The target is Toxin Doc.

Target sequence: MTHYLTLPEVLNLAERLRTSEVRDYGLLDSALARPQSSVFGQDAYPDIWEKAAALMESLARNHGLVDGNKRIAWYATWVFLHMNGHPLDAAFDVDEAERFVLDVCQGALDVPKIAAQLPKFAR

Starting binder sequence: MEIPEDIWEELREEATAMLVRKLERIAPRLSPEQAAEIRRLIETIRENAERVGLPLAWAVIEYEDLPPEPNDELVRELARAIVELLREAAQ

Predicted complex (target, then binder):
């Protein structure tokens, strides 16, 4: 069973990242709900990597926080993946990760492309 | 429901590693004296991450605030901030 992040959990993460000023709680809540979305009674994102990608894209681009949306998008995604059995590899390529996160924030990658790249950073 | 503490510990380790790697990439671009200071900071960060940990927020902020080409003043400010953080963590 998939564990999904809740608004209280993400707000706690934002506090620990010193980026907790919220611009729009509805946009945050919408981003957290997206991985659970259904289309015609079926999961919109059935694969765990697609669920993580939907979460990351929405947090990065919805701008629910005043500042730190890039920061929250990366760390919330890896909290989600950790809780579902896919921890971040501490030896990942930092430059590649920075470029990847910027591409997500700028809208250069859609959900399928984000999902294809996330495993590169997993342990 | 709370995020498990072991996940928080892993995130702190990951953010600290990101900071160290960025410092390692900057050091060769500095004068020998400045590079030595950066290497001492890296040792300090690693030793304390292993024993007492660093706050996640601090490691992330320092990682994100490092410019591609840091100068002497930035290096000194990072050293001061790390010393203060470690003093607080040792309480």
């Amino acid at each position: 069973m998939t564990h999904y992040l809740t608004l209280p959990e993400v707000l706690n993460l934002a506090e620990r990242l010193r980026t907790s000023e919220v611009r729009d709680y509805g946009l945050l809540d919408s981003a957290l709900a997206r991985p659970q979305s259904s289309v015609f009674g079926q999961d919109a994102y059935p694969d765990i990597w697609e669920k993580a990608a939907a979460l990351m894209e929405s947090l990065a681009r919805n701008h629910g926080l005043v500042d730190g949306n890039k920061r929250i998008a990366w760390y919330a995604t890896w909290v989600f993946l950790h809780m579902n059995g896919h921890p971040l590899d501490a030896a990942f390529d930092v430059d590649e990760a920075e470029r990847f996160v910027l591409d997500v924030c700028q809208g250069a990658l859609d959900v399928p492309k984000i999902a294809a790249q996330l495993p590169k950073f997993a342990r | 429901m709370e995020i498990p503490e072991d996940i928080w510990e892993e995130l702190r380790e990951e953010a600290t590693a990101m900071l160290v790697r960025k410092l390692e990439r900057i050091a060769p671009r500095l004068s020998p004296e400045q590079a030595a200071e950066i290497r001492r900071l890296i040792e300090t960060i690693r030793e304390n991450a292993e024993r007492v940990g660093l706050p996640l927020a601090w490691a992330v902020i320092e990682y994100e605030d490092l410019p591609p080409e840091p100068n002497d003043e930035l290096v000194r400010e990072l050293a001061r901030a790390i010393v203060e953080l470690l003093r607080e963590a040792a309480q």

All structures and effects on binding are computed, judged from predicted models of the interface rather than measured.

In the first trial, predicted affinity after the binder substitutions Leu11 to Met, Ala15 to Glu and Arg21 to Lys stands below that of the starting design, which remains the reference. All three lie in helix 1, where Arg21 hydrogen-bonds to the backbone of target Ala90 and Phe92. Lysine may not reproduce those bonds, but the variant has no reliable pose to inspect.

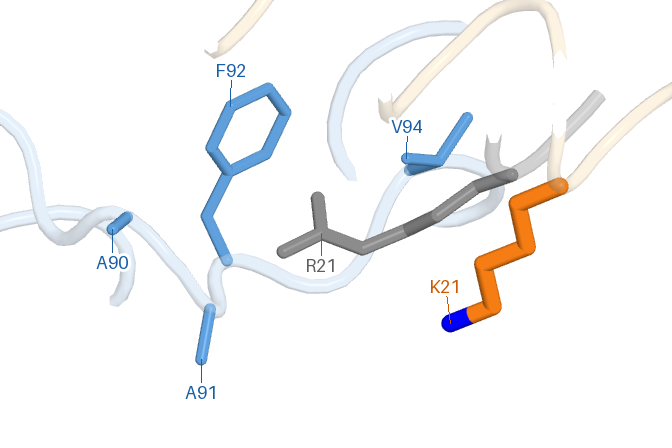
Arg21 to Lys near target Ala90, Phe92 and Val94, with old side chain gray, new orange and target residues blue. The close-ups each come from a single predicted structure, whose polar contacts are dashed; the text follows the consensus of the predictions, so the two can differ.

For predicted binding, Trp8 to Tyr and Met18 to Tyr in helix 1 are beneficial, and the variant becomes the reference. Tyr8 keeps tryptophan's packing against target Leu13 and Arg16 and adds hydrogen bonds to Asn12 and the Leu13 backbone, a plausible source of the gain. Tyr18 retains target Val94 but loses Phe92.

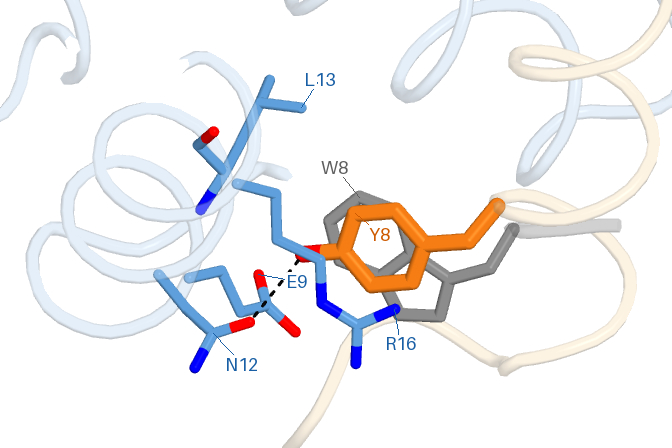
Trp8 to Tyr beside target Asn12, Leu13 and Arg16.

Here Glu14 to His in helix 1, Ile38 to Ala in helix 2 and Ile61 to Val in a loop are examined. Predicted binding is enhanced, and all are kept. His14 still rests on target Leu88 and Ala90 and now hydrogen-bonds to the Leu88 backbone. Val61 adds target Leu102 to its Glu98 contact, while position 38 makes no lasting contact.

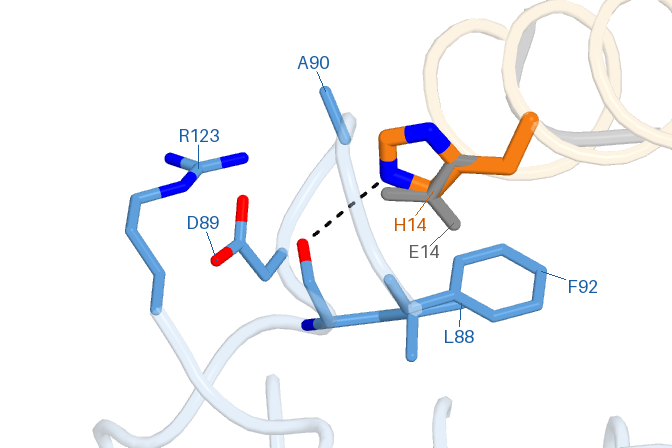
Glu14 to His beside target Leu88 and Ala90.

The variant with Glu2 to Met, Arg25 to Gln and Asp65 to Asn looks like a worse binder than the reference in the model. Neutral Gln25, in helix 1, gives up the salt bridge to target Asp95. In the loops, Met2 gains target Asn12 and Asn65 removes a like-charge pairing with target Asp67, apparently without compensating.

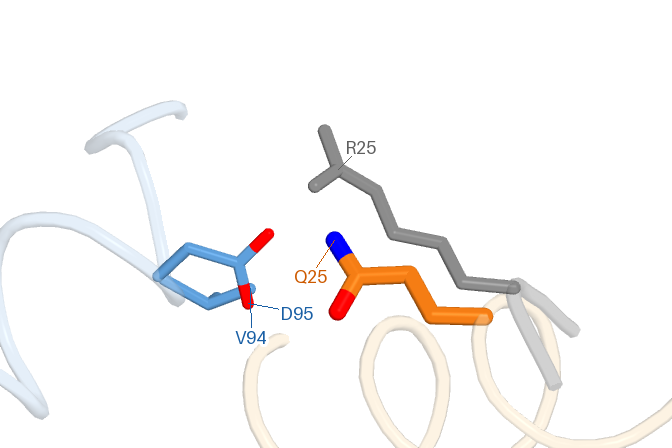
Arg25 to Gln near target Val94 and Asp95.

If Glu10 to Phe, Lys22 to Pro and Val61 to Glu go ahead, the reference is predicted to be much the better binder. Helix 1 loses its salt bridges to target Arg123 and Glu98, although Phe10 finds new packing. Proline may also distort the helix. Glu61 pairs with target Lys70 but sits near the like-charged Glu98.

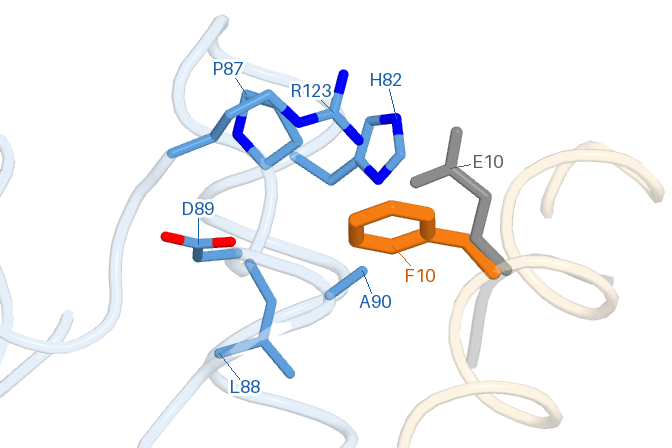
Glu10 to Phe among target His82, Pro87, Leu88 and Arg123.

Predicted affinity after Met1 to Ile, Ile3 to Asn and Ala59 to Arg stands far below that of the reference. In the N-terminal loop, Ile1 loses target His3, and polar Asn3 abandons target Glu9 and Val79. Arg59, in helix 3, brings a positive charge near target Arg71. Lost packing and repulsion may both contribute.

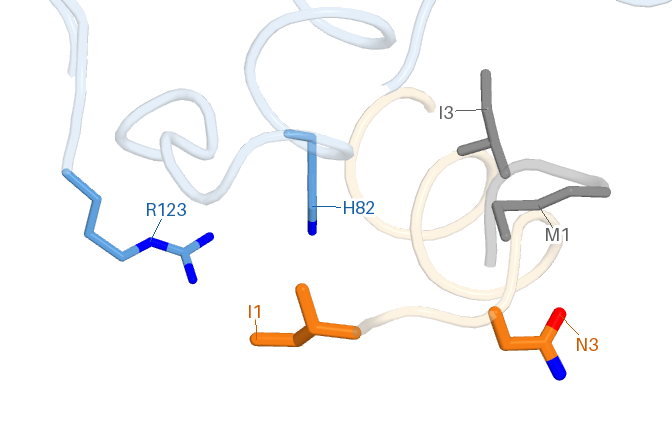
Met1 to Ile and Ile3 to Asn near target His82 and Arg123, with the old binder laid onto the new pose.

For predicted binding, His14 to Gln, Arg51 to Glu and Glu62 to Asp are essentially inconsequential, so the reference stays. Gln14 reproduces histidine's packing and its hydrogen bond to the target Leu88 backbone, suggesting that either donor serves. Position 51, in helix 2, still only grazes target Arg18. Loop residue Asp62 gains a salt bridge to target Lys70 without evident benefit.

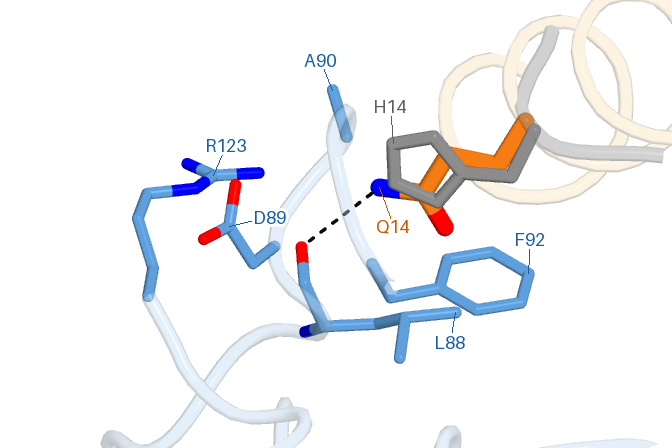
His14 to Gln beside target Leu88 and Ala90.

Here Met1 to Gln, Pro4 to Leu and Ile7 to Lys are examined. Predicted binding is sharply diminished, and no dependable pose emerges. In the reference, Ile7 of helix 1 lies against target His82 and Met83, and loop residue Pro4 brushes Met83. A charged lysine probably suits this largely nonpolar patch poorly.

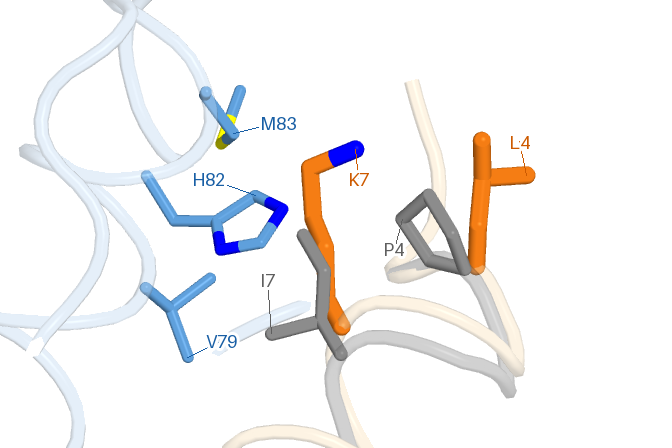
Ile7 to Lys and Pro4 to Leu near target Val79, His82 and Met83.

The variant with Ile7 to Val, Glu10 to Lys and Pro55 to Glu looks like a worse binder than the reference in the model. Val7 trades target Met83 for Val79, and Lys10 turns the salt bridge with target Arg123 into a like-charge encounter. Loop residue Glu55 keeps target Arg18 but loses Leu17 and a backbone hydrogen bond to Arg71, perhaps because proline holds the loop in shape.

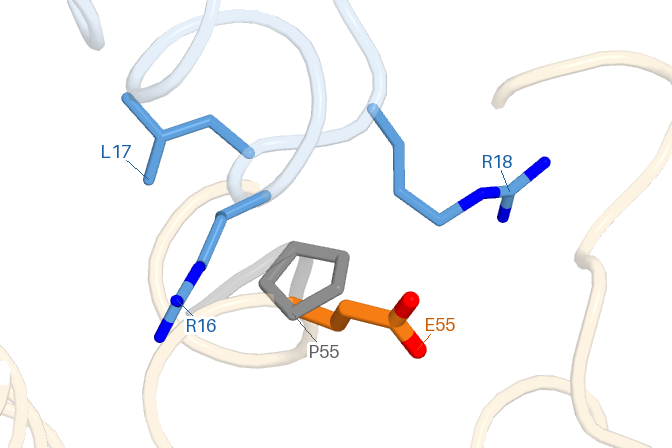
Pro55 to Glu beside target Arg16, Leu17 and Arg18.

If Leu11 to Gln, Leu54 to Lys and Pro68 to Lys go ahead, the reference is expected to bind far better. The variant cannot be placed reliably. In the reference, Leu11 and loop residue Leu54 both cover target Tyr75, with Leu54 also on Leu17, while loop residue Pro68 meets target Asp67. Polar replacements for the leucines likely spoil a shared hydrophobic contact.

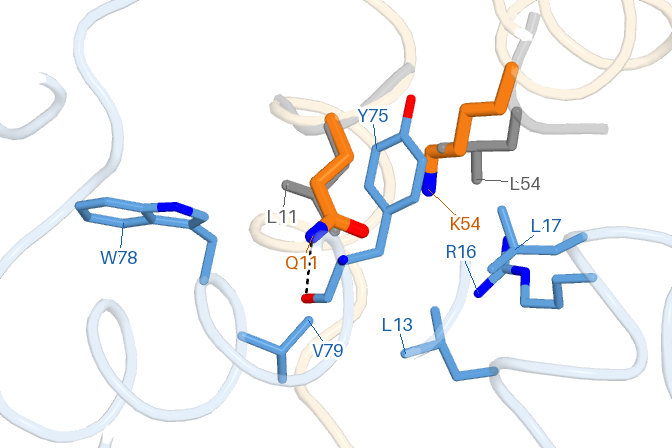
Leu54 to Lys and Leu11 to Gln around target Leu13, Leu17 and Tyr75.

Predicted affinity after Ala17 to Ile, Arg21 to His and Glu62 to Gly stands above that of the reference, and all three carry forward. In helix 1, the larger Ile17 reaches target Ala90, which alanine did not hold. Arg21 has become marginal in the reference, whereas His21 packs against target Val94 and Asp95 and hydrogen-bonds to Asp95. These gains seem to outweigh Gly62's looser contact with target Lys70.

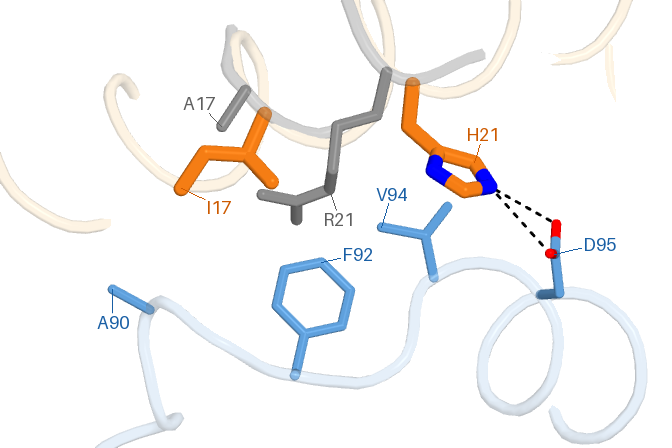
Arg21 to His and Ala17 to Ile near target Ala90, Val94 and Asp95.

For predicted binding, Tyr18 to Phe, Gly53 to Ala and Trp58 to Met are beneficial, giving a new reference. Phe18 forgoes a hydrogen bond to target Glu98 but packs against Phe92, Val94 and Glu98, suggesting that this site prefers a nonpolar ring. Met58, in helix 3, keeps target Arg71, Trp74 and Val101 but loses Tyr75, Ala97 and Glu98, so its contacts explain no gain. Loop residue Ala53 has no stable contact.

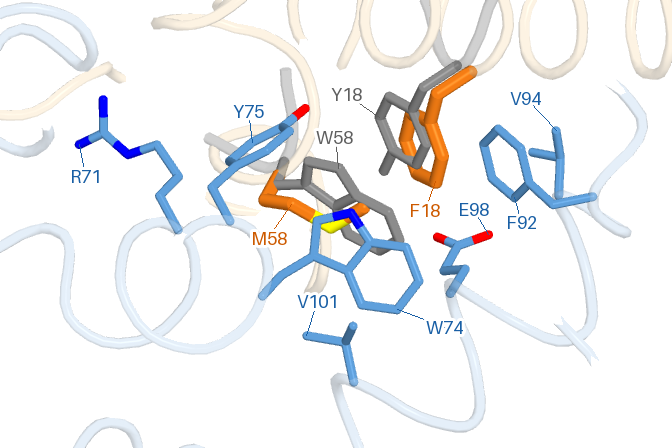
Trp58 to Met and Tyr18 to Phe near target Arg71, Trp74, Phe92 and Val94.

Here Ile3 to Glu, Ile7 to Ala and Glu10 to Lys are examined. Predicted binding is greatly diminished. Glu3 leaves target Glu9 and Val79, possibly repelled by the former, and Lys10 again faces target Arg123 with a matching charge. Ala7 still touches target His82 and gains Val79, so the contacts point more toward the two new charges.

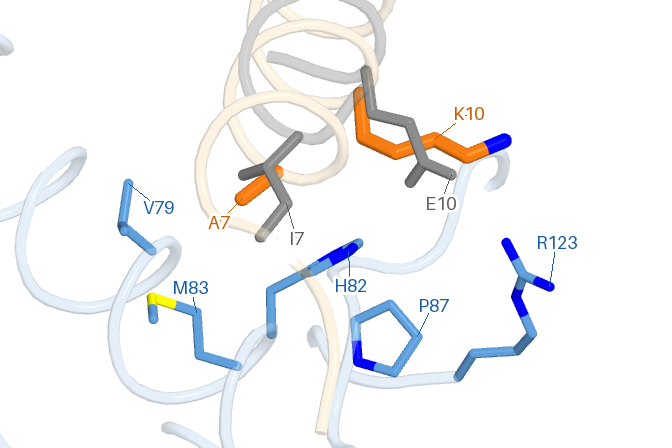
Glu10 to Lys and Ile7 to Ala near target Val79, His82 and Arg123.

The variant with Ile7 to His, His14 to Trp and Lys22 to Asn looks like a far worse binder than the reference in the prediction, with no trustworthy pose. Tryptophan may be too bulky for the site beside target Leu88 and Ala90. Asn22 cannot form a salt bridge with target Glu98, and His7 makes the contact with target His82 more polar.

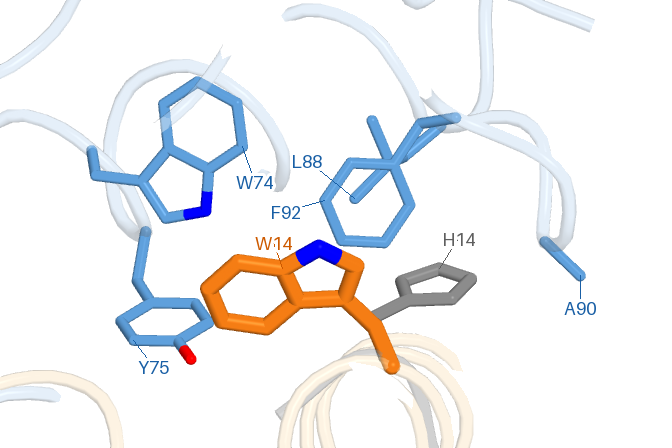
His14 to Trp near target Leu88, Ala90 and Phe92, with the variant laid onto the earlier design's pose.

If Met1 to Phe, Ala15 to Leu and Phe18 to His go ahead, the reference is predicted to remain much the better binder. The smaller, polar His18 holds target Val94 but loses Phe92 and Glu98, and nearby binder His21 loses its hydrogen bond to target Asp95. Leu15 gains packing on target Tyr75, though it might crowd the interface. Phe1 remains peripheral.

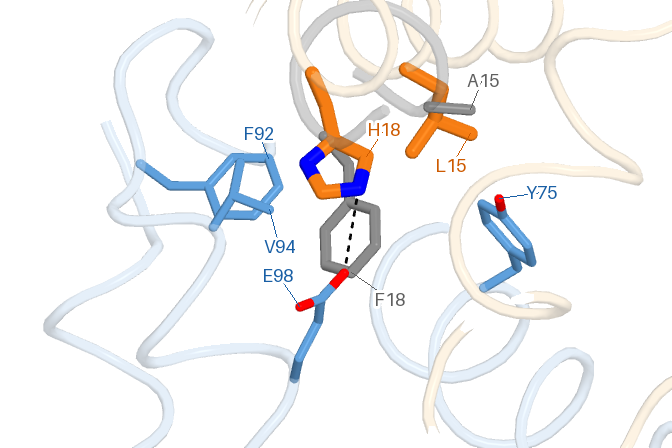
Phe18 to His and Ala15 to Leu near target Tyr75, Phe92 and Val94.

Predicted affinity after Leu11 to Gly, His14 to Asp and Ile17 to Ala stands far below that of the reference, and the pose is uncertain. Gly11 and Ala17 remove bulk that covers target Tyr75 and Ala90, and glycine may loosen helix 1. A charged aspartate also cannot donate a hydrogen bond to the target Leu88 backbone.

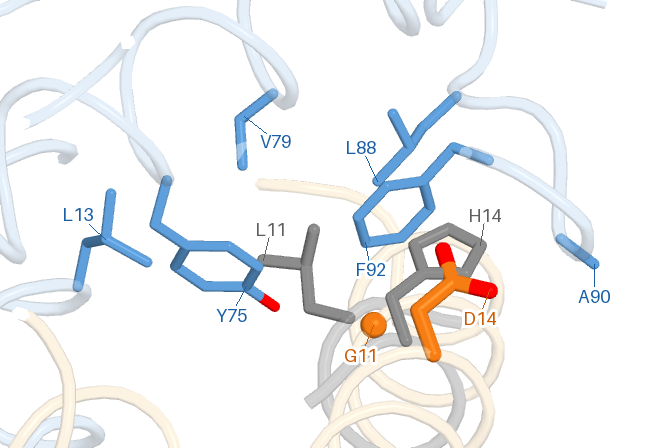
His14 to Asp and Leu11 to Gly near target Tyr75, Leu88 and Ala90.

For predicted binding, Glu2 to Ala, Phe18 to Tyr and Ala59 to Phe are harmful, and the reference stays. Tyr18 regains its hydrogen bond to target Glu98 but loses Phe92, consistent with a preference for phenylalanine. The bulkier Phe59 loses alanine's contact with target Arg71, while position 2 remains marginal.

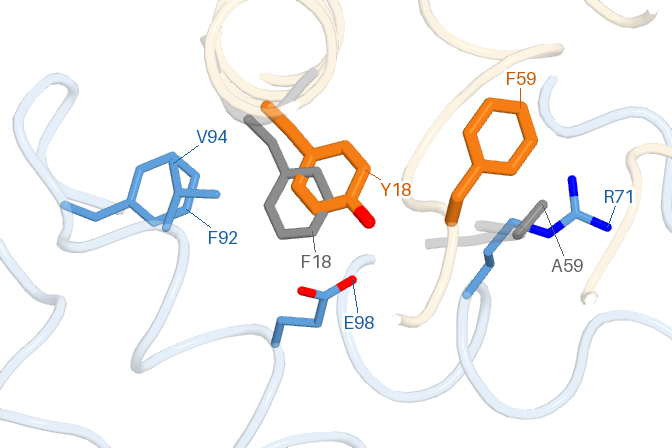
Phe18 to Tyr and Ala59 to Phe near target Arg71, Phe92 and Glu98.

The best design overall comes from the trial combining Tyr18 to Phe, Gly53 to Ala and Trp58 to Met. It has a confidently modelled interface and is predicted to bind far better than the starting design.

Final binder sequence: MEIPEDIYEELREHATIFLVHKLERIAPRLSPEQAAEARRLIETIRENAERVALPLAMAVVGYEDLPPEPNDELVRELARAIVELLREAAQ

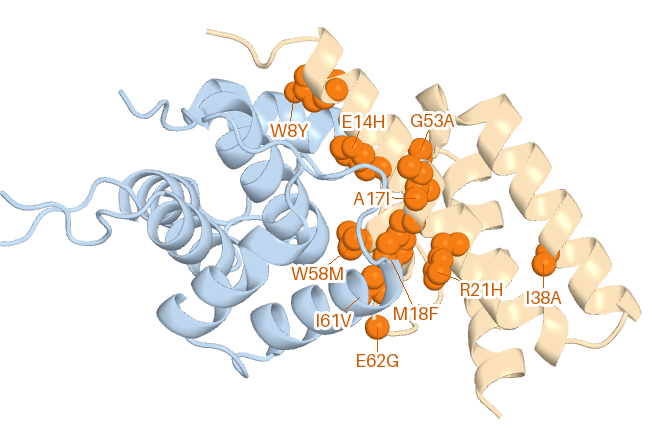
The final complex, with target pale blue, binder pale orange and side chains that differ from the start as orange spheres.

Because substitutions come in groups, individual preferences are inferences. The predictions favor nonpolar binder residues along the interface: Ile3 and Ile7 by target Val79 and His82, Leu11 and Leu54 on target Tyr75, Ile17 on target Ala90 and Phe18 on target Phe92 and Val94. Binder Pro55, Met58, a small Ala59 and Val61 extend the packing around target Leu17, Arg71, Trp74 and Leu102.

They also favor hydrogen-bond donors in the binder: Tyr8 for the target Leu13 backbone, His or Gln at 14 for the Leu88 backbone, and His21 for Asp95. Complementary charges pair binder Glu10 with target Arg123, binder Lys22 with target Glu98 and binder Arg25 with target Asp95. The predictions argue against polar replacements at the hydrophobic positions, like charges facing target Arg123 or Arg71, bulky residues at binder positions 14 and 59, and proline or glycine within helix 1.